# Side-chain replacements in a minibinder against a cyclase family protein

The target was a cyclase family protein from Bacillota.

Target sequence: MAKLQYDKVVDLSHEIVENQMPADPSLTQPSMKFFSRVGQKSDYNLETISYCPHTGTHMDAPFHIDNTKHAIEGWKADVLMGPAVIIKTGHPGAYVISKEDIITWEKKNGKIKPGDAVLFHTGHDANWSKGYDAYIKNGYTTVSPEAAEYLVSKKVRFVGTESISPDGPAPNSHKVLLSHEIPVLENVCNLESIKGTRCYTVGTFANVKGGTGVWVRLLALQ

Starting minibinder: SELEREIARLERQLEIARKRKEEAEAEGSPAAKKEAERLIKIIKRLYLELHLAQMKADPRPVI

The two are predicted to dock like this:
Amino acid sequence: MAKLQYDKVVDLSHEIVENQMPADPSLTQPSMKFFSRVGQKSDYNLETISYCPHTGTHMDAPFHIDNTKHAIEGWKADVLMGPAVIIKTGHPGAYVISKEDIITWEKKNGKIKPGDAVLFHTGHDANWSKGYDAYIKNGYTTVSPEAAEYLVSKKVRFVGTESISPDGPAPNSHKVLLSHEIPVLENVCNLESIKGTRCYTVGTFANVKGGTGVWVRLLALQ
Amino acid sequence: SELEREIARLERQLEIARKRKEEAEAEGSPAAKKEAERLIKIIKRLYLELHLAQMKADPRPVI
């Protein structure tokens, strides 16, 4: 399609804030060091940013979990662009999305089509600012491996979650999705602002050769 | 640890329930379909219990 028509844009991405990203305490937080400041013997503000790309709203590469698979530069540049469904689960906090949950949603809302992205709207993004215990340690919504296998069978374009992960400590659903060339997007937010069950996503990412993950700015057009 | 043993028990129960559900779905009789529906509820409970136990034992999700 050569034209996009839309009335609003919803930003599905969290702000990246130095030392304030919800994450396991052992992970490197984003940090920013200015080495040039306007008016301090320089005409420019310049900084170095150091970060773990698996913080904030980001996309994984298969290399994240499998040494034999491609890194970020192996994704098609337009993988984050296209139709998407919003699956409202009704279960904020600890829950495991089943294959049957998805099929039940489809019966009420229409079938997932090949090339659709799937965005799980759980409400868990409300815990983003409430600290590690509320967002991560006390549990969050994950995706069962059977649910992930079902999404593979539907030929989805990518899977996004409001949670820190579709998994707990074991990469069950990461392995299913990434081994079938389906991107995993984590820490998605603001799905509550999308009316109905469908949108068009627009997103892109830095083409980091060898990267295991990458920050994304993910948008929904309606 | 006691938590590690609980995780192992939940994993075994889940594997058994998943296998039984797959067998019932493959059989496909009305009775087997009813059993598969019962097993779906059990599997959902086991997944949630396992997730919470795993996070308690190691609160470092795959990210």

Every structure and effect reported here came from a computational prediction of the interface, not from measurement.

## The C-terminal tail and the second helix

Versus the starting design, which was the first reference, replacing L with E at position 52 and V with M at position 62 gave worse predicted binding. Binder V62, in the tail, had lain against target P169, A170, P171 and H174; methionine kept only the latter two and lost a backbone hydrogen bond to target S165. Position 52 had only grazed the target, though its share could not be separated.

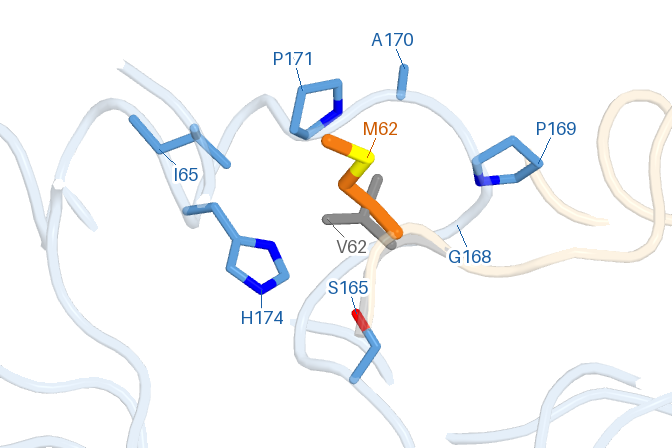
V to M at position 62 near target S165, P171 and H174, with the old side chain gray, the new one orange and target residues blue. Throughout, dashed lines are the polar contacts of just the one model drawn; a bond that most other predictions lack is treated as absent in the text.

Following E to K at position 27 and Y to R at position 47, the binder was predicted to bind more strongly, and this mutant became the reference. On the second helix, arginine kept tyrosine's contacts with target V96 and P145 and exchanged a hydrogen bond to E146 for a salt bridge. Position 27 made no lasting contact, but neither replacement was tested alone here.

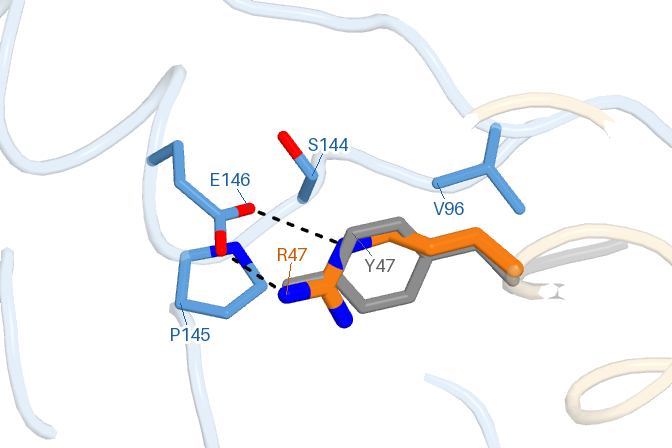
Y to R at position 47, beside target V96, S144, P145 and E146.

With R to N at position 18 and R to L at position 47, the binder was expected to bind far less avidly. Both arginines had paired with target E146. Removing them together may have left that carboxylate without a partner, but the mutant could not be placed reliably on the target.

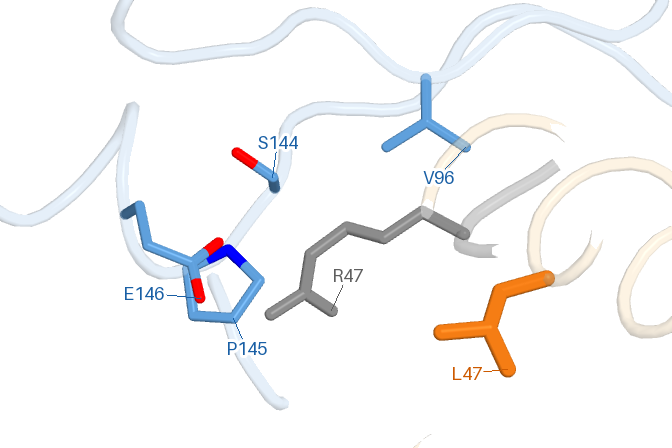
R to L at position 47, overlaid on the earlier pose, with target V96, P145 and E146.

Against the target, R to Y at position 47 and I to G at position 63 made for a worse predicted binder. Tyrosine resumed its earlier contacts, whereas glycine, lacking a side chain, gave up the terminal isoleucine's packing against target L27 and H54. A looser tail was a plausible cause.

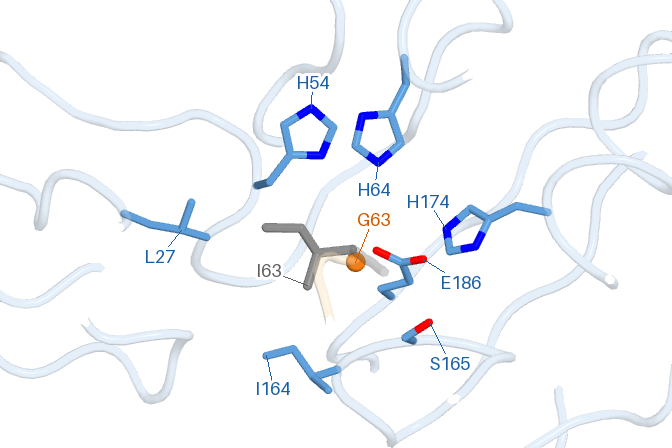
I to G at position 63, among target L27, H54, H64 and I164.

## The hydrophobic patch and its neighbours

Versus the reference, the mutant with H to F at position 51 and R to H at position 60 was predicted to bind better, and both replacements were carried forward. Binder H51 had touched target V96 and Y140, hydrogen bonding to the latter's backbone. Phenylalanine gave up that bond but also reached target A94, G139, T142 and G168, apparently filling a largely nonpolar patch. Binder H60 added a hydrogen bond to target D24, so either replacement could have contributed.

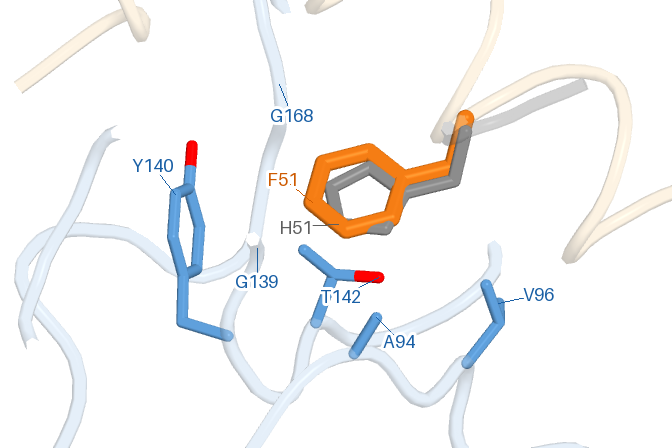
H to F at position 51, with target A94, V96, Y140 and T142.

Following F to W at position 51 and L to S at position 52, modelled binding was far weaker, and no dependable bound arrangement emerged. Tryptophan may have been too large for the phenylalanine site, while serine removed a leucine that had rested on target A94.

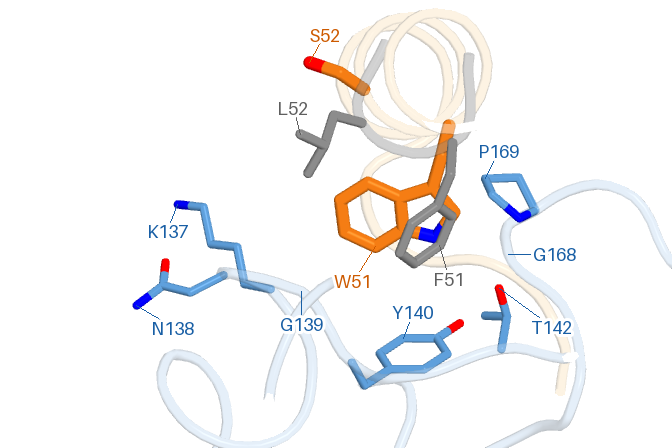
F to W at position 51 and L to S at position 52, near target N138, G139, Y140 and T142.

With L to F at position 48 and V to I at position 62, the binder was expected to bind less avidly. Binder F48 reached target Y95 as well as A94, but I62 lost valine's packing and its backbone hydrogen bonds to target S165 and G168. The valine site seemed to have little room to spare.

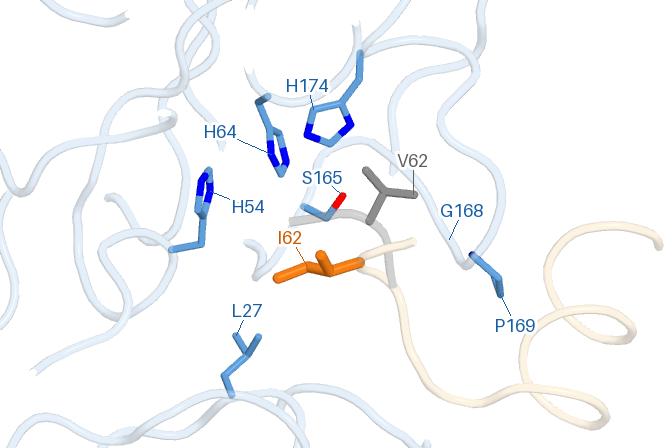
V to I at position 62, with target H64, S165, G168 and H174.

Against the target, F to K at position 51 and I to L at position 63 made for a far worse binder in the prediction, which yielded no trustworthy complex. Burying a charge in the phenylalanine's nonpolar site was a likely penalty, although the reshaped terminal side chain may also have mattered.

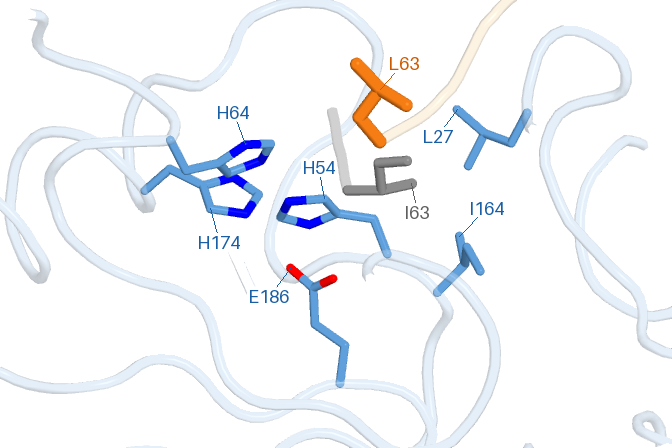
I to L at position 63, near target L27, H54 and I164.

Versus the reference, L to V at position 48 with P to I at position 61 gave far worse computed binding. Valine still touched target A94 and added Y95, while I61 kept target Y140 and I164 but lost I136. Binder R47, F51 and M55 also shed contacts. Proline's rigid ring may have been holding the tail in shape.

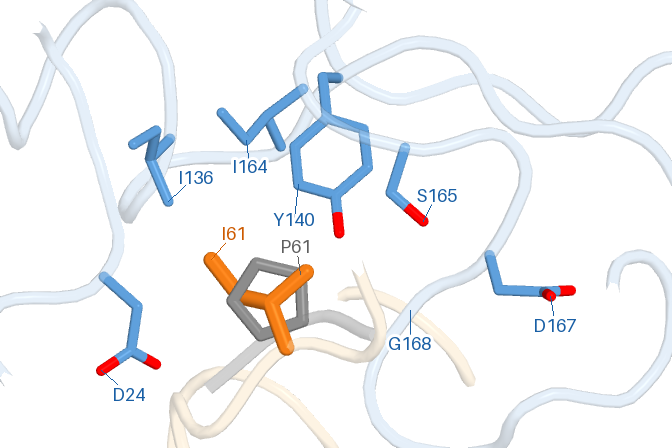
P to I at position 61, with target I136, Y140 and I164.

## The tail and the helix face leading into it

Following D to L at position 58 alone, the binder was predicted to bind more weakly. Aspartate had rested on target P169, which leucine only brushed. Binder P59 and H60 lost their hydrogen bonds to target Y132 and D24, respectively, suggesting that aspartate helped set the path of the tail.

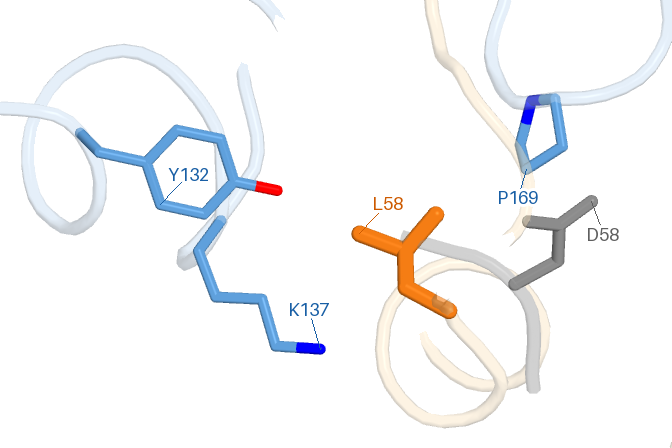
D to L at position 58, beside target Y132, K137 and P169.

With R to H at position 47 and I to K at position 63, less avid binding was expected. Histidine offered target E146 a hydrogen bond in place of the salt bridge. Lysine lost the packing against target L27 and H54 and the backbone hydrogen bonds to target H54 and H58, consistent with a site ill suited to a charged side chain.

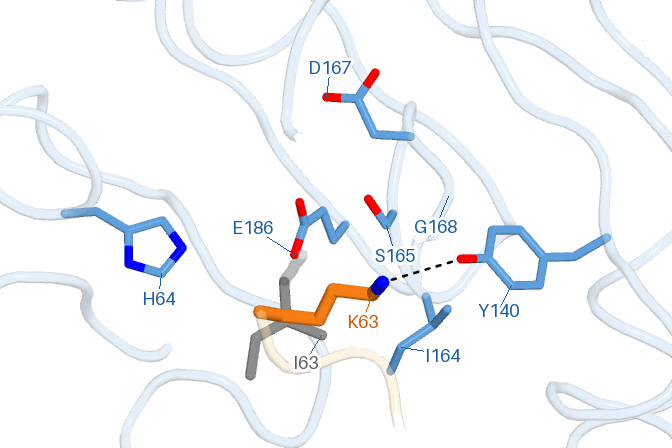
I to K at position 63, with target H64, I164, D167 and E186.

Against the target, F to M at position 51 made for a worse modelled binder. Methionine retained target A94, V96 and T142 but not G139, Y140 or G168. This isolated replacement suggested that the patch favored a flat phenyl ring over a flexible hydrophobic chain.

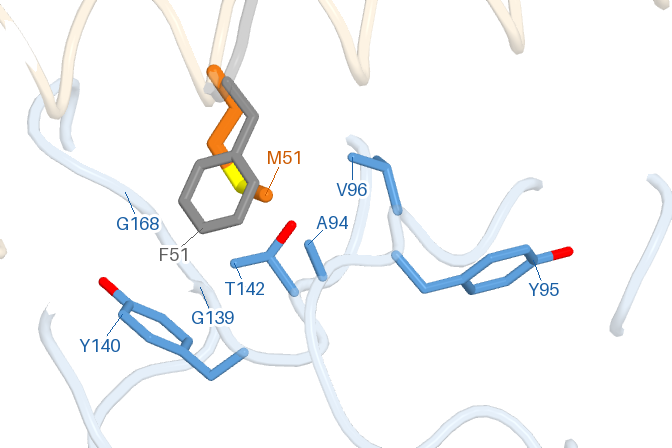
F to M at position 51, among target A94, V96, Y140 and T142.

Versus the reference, the mutant carrying P to I at position 59 and I to A at position 63 was computed to bind far worse. Binder I59 touched target P169 but lacked proline's backbone hydrogen bond to Y132. Alanine no longer packed against target L27 and H54, and its backbone bonded instead to target H64 and H174. Binder F51 also lost contacts, so the disturbance appeared to spread to the helix.

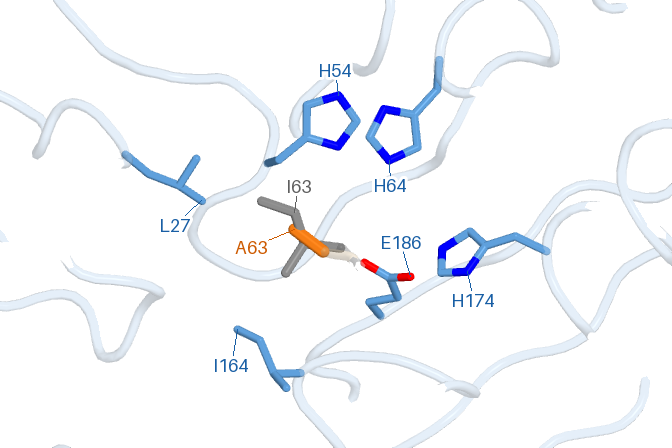
I to A at position 63, with target L27, H54, H64 and H174.

Following M to Y at position 55 and I to Y at position 63, predicted binding was much weaker. Binder Y55 hydrogen bonded to the backbone of target I136 but lost methionine's packing against I136 and P169. Binder Y63 kept target L27 and H54 and added D24 and I164, while its backbone bonds shifted to target H64 and H174. These contacts did not readily explain so large a decline.

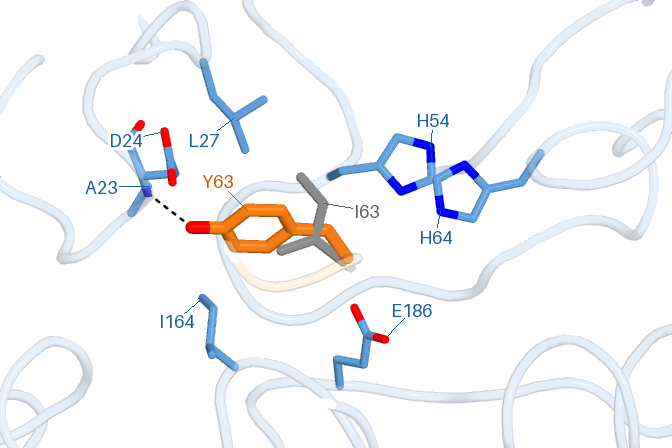
I to Y at position 63, near target D24, L27, H54 and I164.

## The helical contacts around target E146 and P169

With R to Y at position 47 alone, the binder was expected to bind about as before, and the reference kept arginine. Tyrosine traded the salt bridge to target E146 for a hydrogen bond and packing against S144 and E146. The two seemed interchangeable here, which cautioned against crediting the earlier gain to arginine alone.

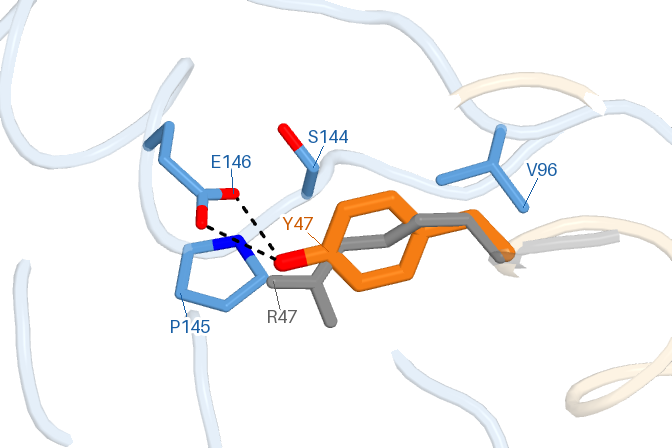
R to Y at position 47, beside target V96, S144, P145 and E146.

Against the target, R to L at position 18 made for a better predicted binder, which became the reference. On the first helix, leucine still lay against target E146 but could form no salt bridge. The contacts did not explain the gain; perhaps binder R47 already satisfied that charge, making a second arginine redundant.

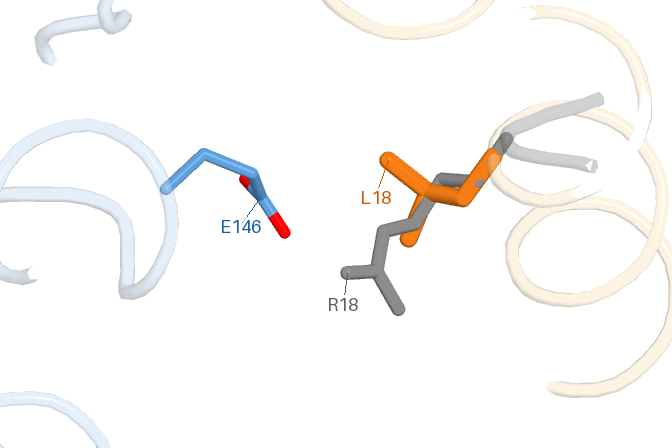
R to L at position 18, next to target E146.

Versus this reference, Q to F at position 54 with M to Y at position 55 gave far worse predicted binding. Binder F54 stayed on target P169, but binder Y55 and D58 lost contact with it, and binder F51 left target V96. Both mutants containing Y55 fared very poorly, suggesting that a rigid ring fitted less well than methionine, although neither isolated it.

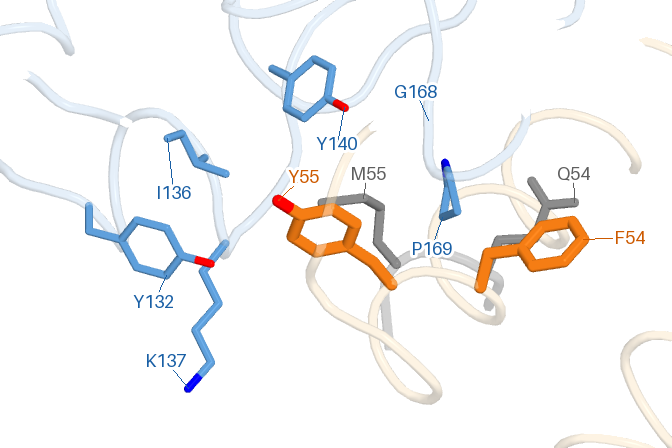
Q to F at position 54 and M to Y at position 55, with target I136, K137, Y140 and P169.

## The interface as a whole

The best design combined R to L at position 18, E to K at position 27, Y to R at position 47, H to F at position 51 and R to H at position 60. It was predicted to bind far better than the start, with a confidently modelled interface.

Final sequence: SELEREIARLERQLEIALKRKEEAEAKGSPAAKKEAERLIKIIKRLRLELFLAQMKADPHPVI

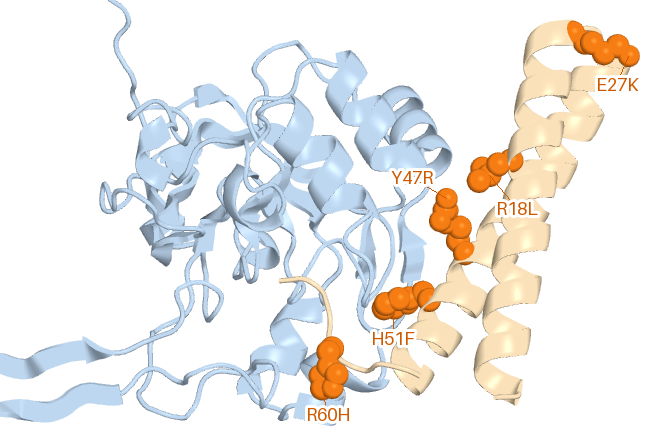
The final complex, with the target pale blue, the binder pale orange and side chains differing from the start as orange spheres.

On the binder's helices, the predictions favored phenylalanine at position 51 against target V96 and Y140, flexible methionine at 55, and arginine or tyrosine at 47 to engage target E146. Alongside binder R47, leucine was preferred to arginine at 18. In the binder's tail, they favored keeping D58, the prolines at 59 and 61, compact V62 and hydrophobic I63, with H60 facing target D24 and the backbone hydrogen bonds intact.

They disfavored methionine at binder position 51 and leucine at 58. On the less certain evidence of paired replacements, they also argued against charge or extra bulk at 51, tyrosine at 55, larger residues at 62, every tested substitute for I63, and removing both arginine partners of target E146 at once.